Side-chain swaps in a minibinder against a DinB family protein

One arginine stood out at the site on the target, a DinB family protein. Projecting from a helix, it paired with an aspartate of the starting binder while a glutamate and a methionine lay against it. The binder was a helical miniprotein of 82 residues. All structures and binding outcomes described here were computed, and none was measured.

Target sequence: MPATLFRTLFEHKAWANQDLLTQLITHQQPDHAKSWRLATRLMNHLNIVDQIFIAHLTGKTHSFTATNTPETPDLLELQSRTMQTDQQLISLVSTQPATFFEQRIEFVFTDGKHGSMTAAEILMHLITHGSYHRGQIGRVIYDSNAKISPDILTGFLHRNRELN

Starting binder: MSVIEEFKSELESKDFESREDQKEFVSEYASEHPDEKYEIMKAVAKKIGDKESEDLIDEFKDADPEYYDEVFYAILSMMLSY

Predicted complex (target, then binder):
Amino acid sequence: MPATLFRTLFEHKAWANQDLLTQLITHQQPDHAKSWRLATRLMNHLNIVDQIFIAHLTGKTHSFTATNTPETPDLLELQSRTMQTDQQLISLVSTQPATFFEQRIEFVFTDGKHGSMTAAEILMHLITHGSYHRGQIGRVIYDSNAKISPDILTGFLHRNRELN
Amino acid sequence: MSVIEEFKSELESKDFESREDQKEFVSEYASEHPDEKYEIMKAVAKKIGDKESEDLIDEFKDADPEYYDEVFYAILSMMLSY
Repeated sequence: MPATLFRTLFEHKAWANQDLLTQLITHQQPDHAKSWRLATRLMNHLNIVDQIFIAHLTGKTHSFTATNTPETPDLLELQSRTMQTDQQLISLVSTQPATFFEQRIEFVFTDGKHGSMTAAEILMHLITHGSYHRGQIGRVIYDSNAKISPDILTGFLHRNRELN
Repeated sequence: MSVIEEFKSELESKDFESREDQKEFVSEYASEHPDEKYEIMKAVAKKIGDKESEDLIDEFKDADPEYYDEVFYAILSMMLSY
């Protein structure tokens, strides 16, 4: 079932995002200020893109004119906002009929270009886009004391199996 | 015309179909002109109006060469990703 597959993927995304944000908050240091500002902006970009596509998936409008904000947000605020966005995505994919995932959605990107994707294609983009930027963040902070958990799906599935 | 002047002219005049096409154009141009990579990235940040990215490019300009390429690609991806 597409809903079950996407629920698992977005549950993993939610966990991976919070693990990374907790590491950023815990290990923030003055001698890594530029790396932390870039990492924070990458995480913010990931979240803003999620919010833009939630609007498209739900037929709502949004007010974003770009895929990031002019100001770098506070990490605790970003952590809270990312948690809310990830819960929205989990709820969205968990409550849709199978036909939703095949629906073609027409929208306008923040640069004014026309976009046309199925709901499943959009959801796949949010998963891969998130993993891509989390990987970049890990590289940006590579020489810090932060302990980046592997956000590998197989490890997540192993920890969360209910059957024996 | 210098490399950076030619880049700025092409960046302004091209009608990119998507942000991914724009990212590919910038990445290819920077790869072909490694000595101008810093100025290429600055020009993109200025065109987009992303002041924080412009400042980050400046702050990372003297980083270790291997790390510098990864940082610049991350900034580019962030600026031009949907």

The binder's helix 4 ran along target Lys34, Arg37, Leu38 and that arginine, Arg41. Helix 5 reached target Gln136, Arg139 and Val140, while residues earlier in the binder chain met target Asp111 and Lys113. Each variant was made from the current lead, the best design up to that point, and compared with it.

Variant 1. Ala74Asn enlarged a binder residue in helix 5 that rested against target Gln136. The result was a large predicted loss. Asn74 still touched Gln136, but binder Tyr67 lost its packing against target Val140, and binder Glu52 its hydrogen bond to target Thr72. The larger, polar side chain probably fitted poorly and shifted the binder.

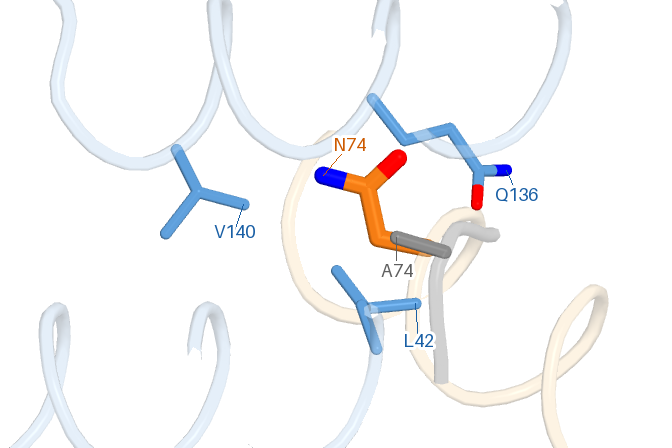
Ala74Asn, with the old side chain in gray, the new one in orange, and target Leu42, Gln136 and Val140 in blue. In every panel, a dashed line is a polar contact in that particular model; a bond that most other predictions lack is treated as absent in the text.

Variant 2. Binder Leu56, in helix 4, lay against target Arg37 and Leu38. Leu56Trp was predicted to be severely damaging. Tryptophan kept both partners, but contacts rearranged elsewhere: binder Glu52 gained a salt bridge to target Arg41, while binder Tyr67 parted from target Val140. The bulky ring seemed to fit only by reseating the binder.

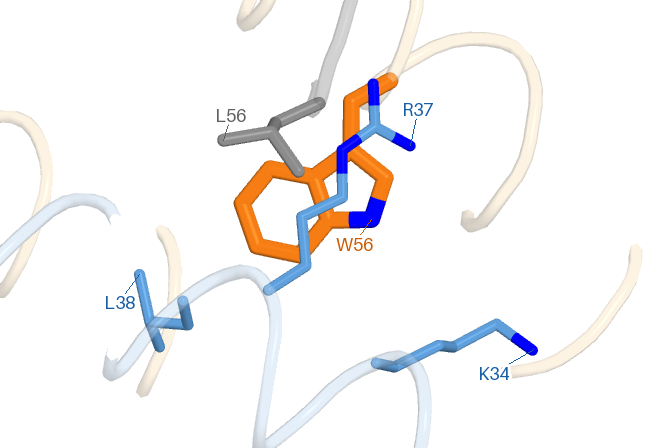
Leu56Trp beside target Lys34, Arg37 and Leu38, with the old binder laid onto the new pose.

Variant 3. Ser81Leu altered a loop residue near the binder's end that hydrogen-bonded to target His129 and, through its backbone, to target Thr67. The swap was predicted to be tolerated, but was not kept. Leucine traded those bonds for packing against target Tyr132, and binder Asp15 lost its salt bridge to target Lys113. The new nonpolar contact may have offset the polar losses.

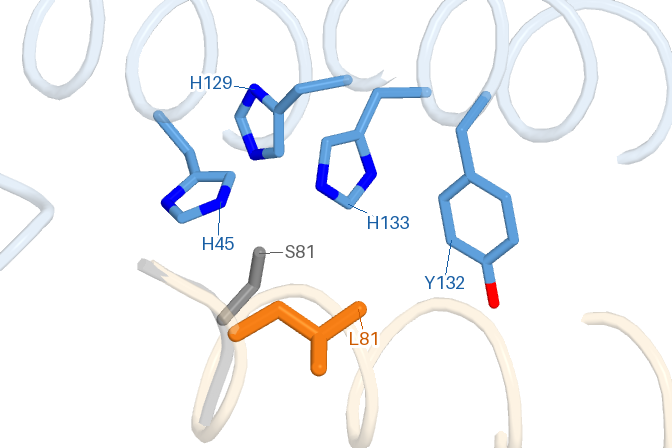
Ser81Leu among target His45, His129, Tyr132 and His133.

Variant 4. Leu56Glu put an acid in place of the binder leucine that touched target Arg37 and Leu38. A large predicted loss followed. The complex could not be modelled with confidence, so the new contacts were unknown. Together with the tryptophan result, this suggested a need for a medium-sized nonpolar side chain, despite the positive charges nearby.

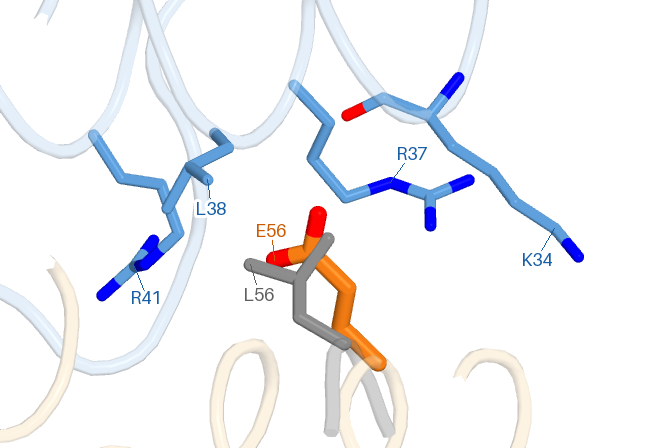
Leu56Glu with target Lys34, Arg37, Leu38 and Arg41.

Variant 5. Glu70Asp shortened the acid in binder helix 5 that formed a salt bridge with target Arg139. It was predicted to be advantageous, and this variant became the current lead. Asp70 kept the bridge and also packed against the arginine. With one methylene fewer, it plausibly held the same charge pair more snugly.

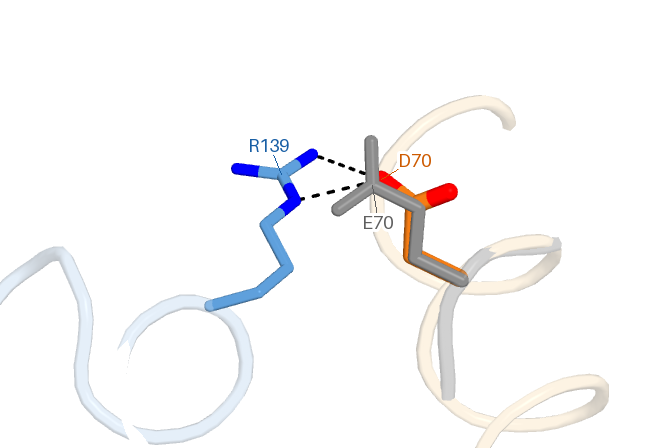
Glu70Asp next to target Arg139.

Variant 6. Ile4Val trimmed a residue of binder helix 1 that had no lasting contact with the target. Predicted binding was essentially unchanged, and the current lead stood. Valine also stayed clear of the target, which probably explained the indifference.

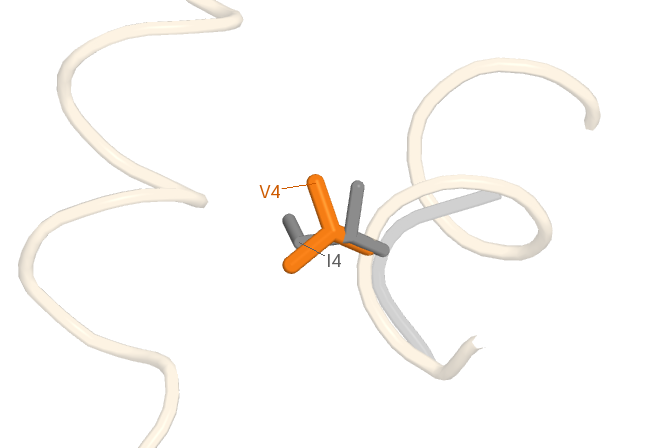
Ile4Val, with no target residue near enough to draw.

Variant 7. Binder Phe60, in helix 4, leaned on target Lys34. Phe60Gln brought a predicted loss. Glutamine touched target Lys34 and Leu38 and hydrogen-bonded to the Lys34 backbone. However, binder Asp50 lost its salt bridge to target Arg41, and binder Tyr67 its hydrogen bonds to target Ser35 and Val140. The local gains apparently came at a greater cost across the interface.

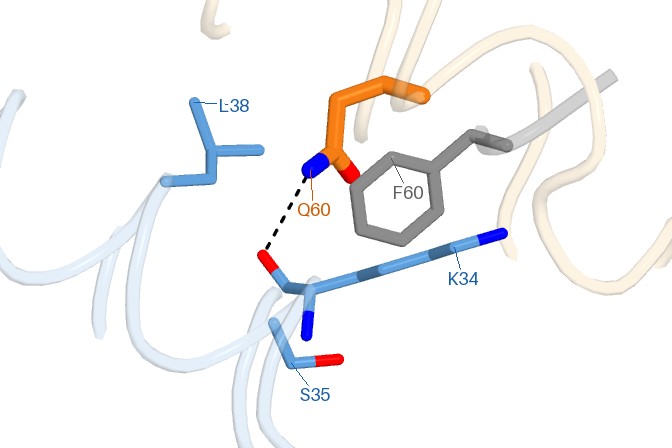
Phe60Gln with target Lys34, Ser35 and Leu38.

Variant 8. Pro65Glu replaced a proline in binder helix 5 that had no regular target partner. The swap was predicted to be neutral and was set aside. Glutamate found no partner either, and a new contact between binder Phe60 and target Leu38 brought no evident benefit.

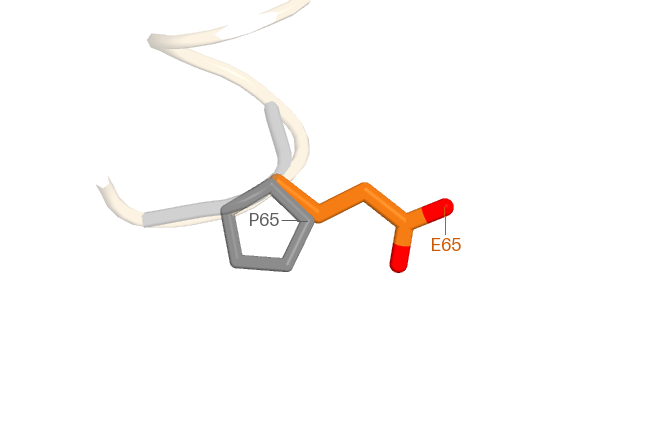
Pro65Glu, with no target residue within drawing range.

Variant 9. Arg19Met removed the charge from a residue of binder helix 2 that formed a salt bridge with target Asp111. The outcome was a predicted gain, and the swap joined Asp70 in the current lead. Methionine packed against Asp111 instead. A salt bridge can yield little once its partners have shed water, so neutral packing may have served this target loop better.

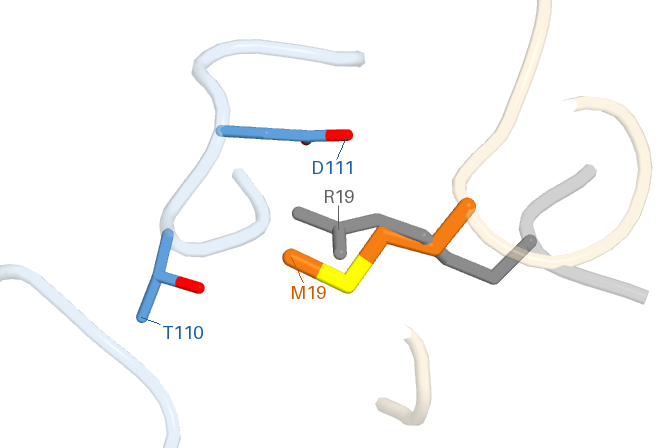
Arg19Met beside target Thr110 and Asp111.

Variant 10. Ala63Glu added an acid at a binder loop position that had not engaged the target consistently. It was predicted to be tolerated, without displacing the current lead. Glu63 lay against target Lys34 and formed a salt bridge with it. The cost of ordering two flexible side chains may have cancelled the attraction.

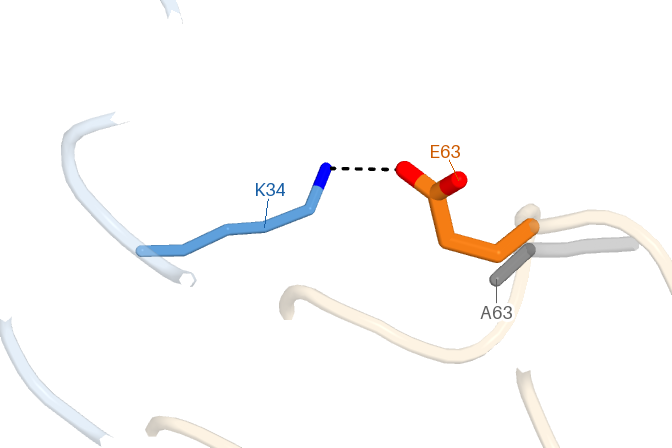
Ala63Glu next to target Lys34.

Variant 11. Binder Val71, in helix 5, only grazed target Leu38. Val71Ile left predicted binding about level and was not carried forward. Isoleucine reached both Leu38 and Val140 of the target, so there appeared to be room for an extra methyl group, though little reward for it.

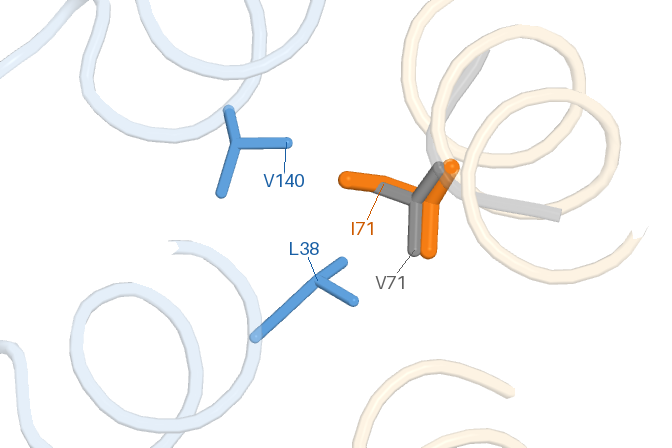
Val71Ile with target Leu38 and Val140.

Variant 12. Glu52Asp shortened an acid in binder helix 4 that paired with target Arg37, lay against Arg41 and hydrogen-bonded to Thr72. This was predicted to be damaging. Aspartate kept those interactions and added a salt bridge to Arg41, while binder Leu56 lost a contact it had acquired with target Lys34. These contacts did not clearly explain the loss.

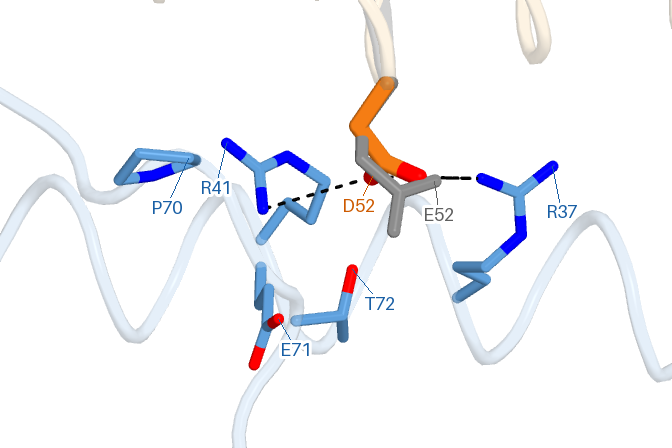
Glu52Asp among target Arg37, Arg41, Pro70, Glu71 and Thr72.

Variant 13. Ile48Val took a methyl group from a residue of binder helix 3 with no persistent target contact. Neither gain nor loss was predicted, and isoleucine stayed. Valine likewise had no target partner, and the binder's fold presumably absorbed the change.

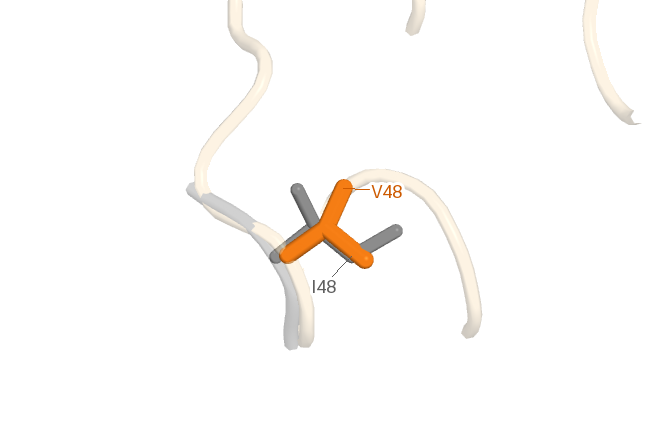
Ile48Val, with no target residue close enough to appear.

Variant 14. Ala74Trp placed a large ring where the binder's alanine met target Gln136. The predicted loss was large. Tryptophan spread over target Gln136, Arg139 and Val140, but binder Tyr67 lost its packing against Val140 and its hydrogen bond to target Ser35, and binder Leu56 left target Lys34. As with asparagine, extra bulk here seemed to dislodge Tyr67.

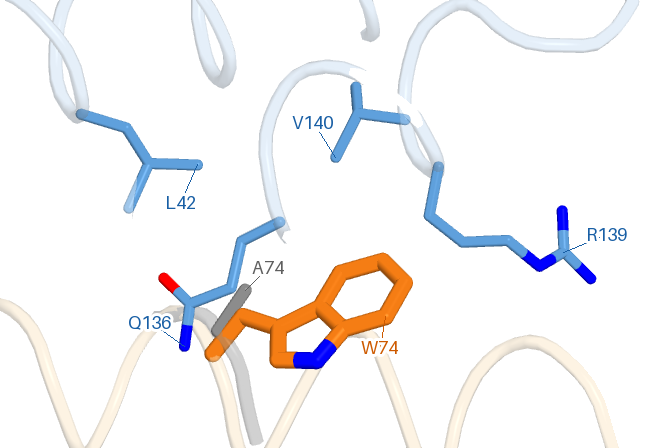
Ala74Trp with target Leu42, Gln136, Arg139 and Val140.

Variant 15. Tyr73Phe removed the hydroxyl from a residue of binder helix 5 that merely brushed target Tyr132 and Gln136. The swap was predicted to be tolerated and was not adopted. Phenylalanine remained just as peripheral, suggesting that the hydroxyl had contributed little.

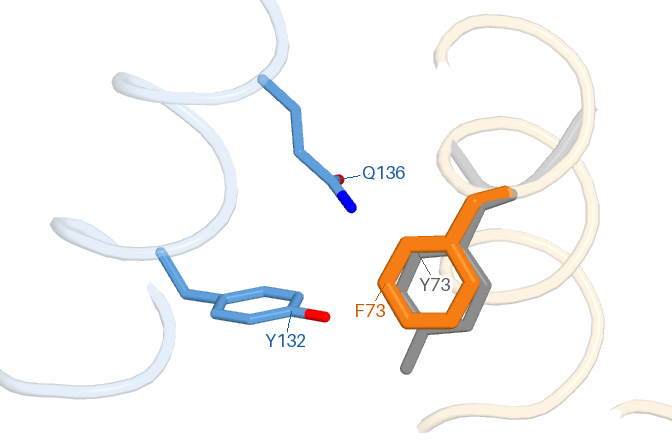
Tyr73Phe near target Tyr132 and Gln136.

Variant 16. Binder Phe16, in a loop, made a backbone hydrogen bond to target Lys113. Phe16Leu gave a predicted loss. Leucine made no stable target contact, binder Asp15 lost its salt bridge to Lys113, and binder Leu56 slipped off target Lys34. The aromatic ring may have held the loop in a shape that presented its backbone to the target.

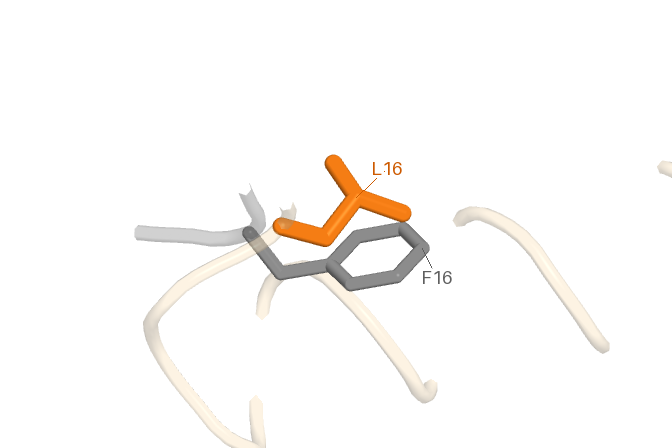
Phe16Leu, with no target residue near enough to show.

Variant 17. Asp15Asn neutralized the binder loop residue that paired with target Lys113. Predicted binding hardly moved, and the current lead was retained. Asparagine only skimmed Lys113, and binder Leu56 again lost target Lys34. Both contacts thus looked dispensable, which pointed to the backbone bond or loop shape as the likelier cost of Phe16Leu.

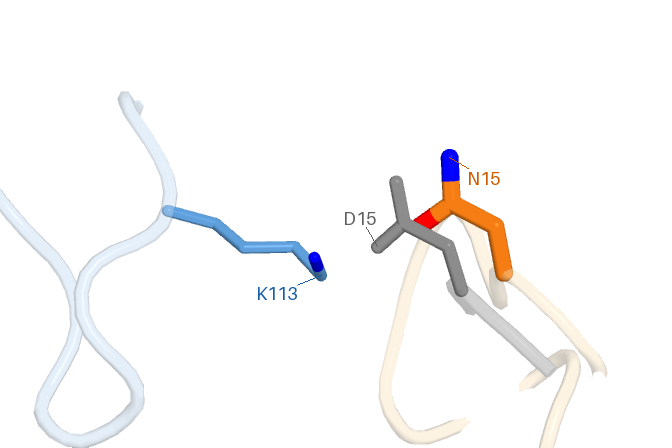
Asp15Asn beside target Lys113.

Variant 18. Glu66Asp shortened an acid in binder helix 5 at the fringe of target Arg139. It was predicted to be neutral and was not kept. Aspartate stayed equally marginal, probably too loosely engaged for its length to matter.

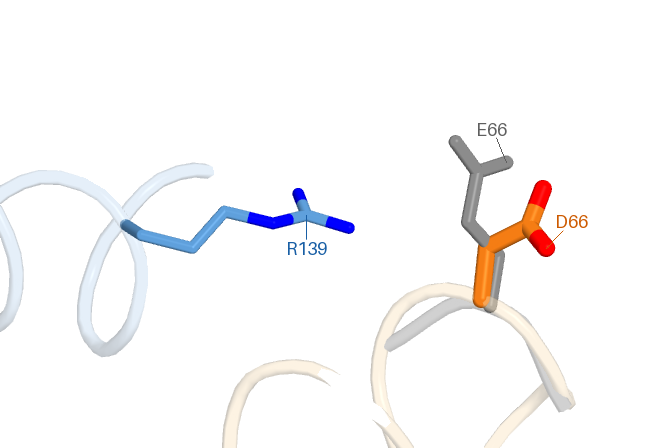
Glu66Asp near target Arg139.

The best design overall carried Glu70Asp and Arg19Met. It showed a large predicted gain over the start, and its interface was modelled with confidence.

Final binder: MSVIEEFKSELESKDFESMEDQKEFVSEYASEHPDEKYEIMKAVAKKIGDKESEDLIDEFKDADPEYYDDVFYAILSMMLSY

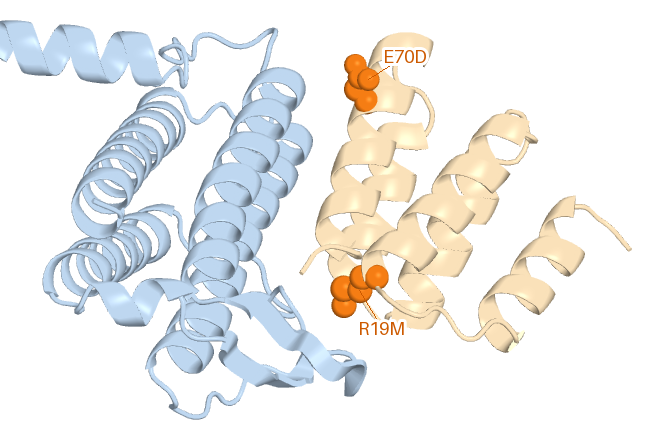
The final complex, with the target in pale blue, the binder in pale orange, and the swapped side chains Met19 and Asp70 as orange spheres.

The predictions favored a binder that met this target's basic helical surface with closely sized nonpolar side chains flanked by acids. Binder position 56 did best with leucine against target Arg37 and Leu38, position 60 with an aromatic ring against target Lys34, and position 74 with a small alanine against target Gln136, apparently leaving binder Tyr67 seated at target Ser35 and Val140. The preferred acid depended on the place: aspartate at 70 for target Arg139, but glutamate at 52 for target Arg37. Near target Asp111 and Lys113, methionine was favored over arginine at binder position 19, and phenylalanine over leucine at 16. Binder Asp50, Glu59, Ile75, Ser77, Met78 and Tyr82 also lined the modelled interface but, like Tyr67, were never varied.

The predictions disfavored enlarging position 74, placing a bulky ring or an acid at 56, shortening the acid at 52, and giving up the rings at 16 and 60. Added contacts at 63 and 71 brought no predicted advantage, so a new contact was best judged together with what happened across the rest of the interface.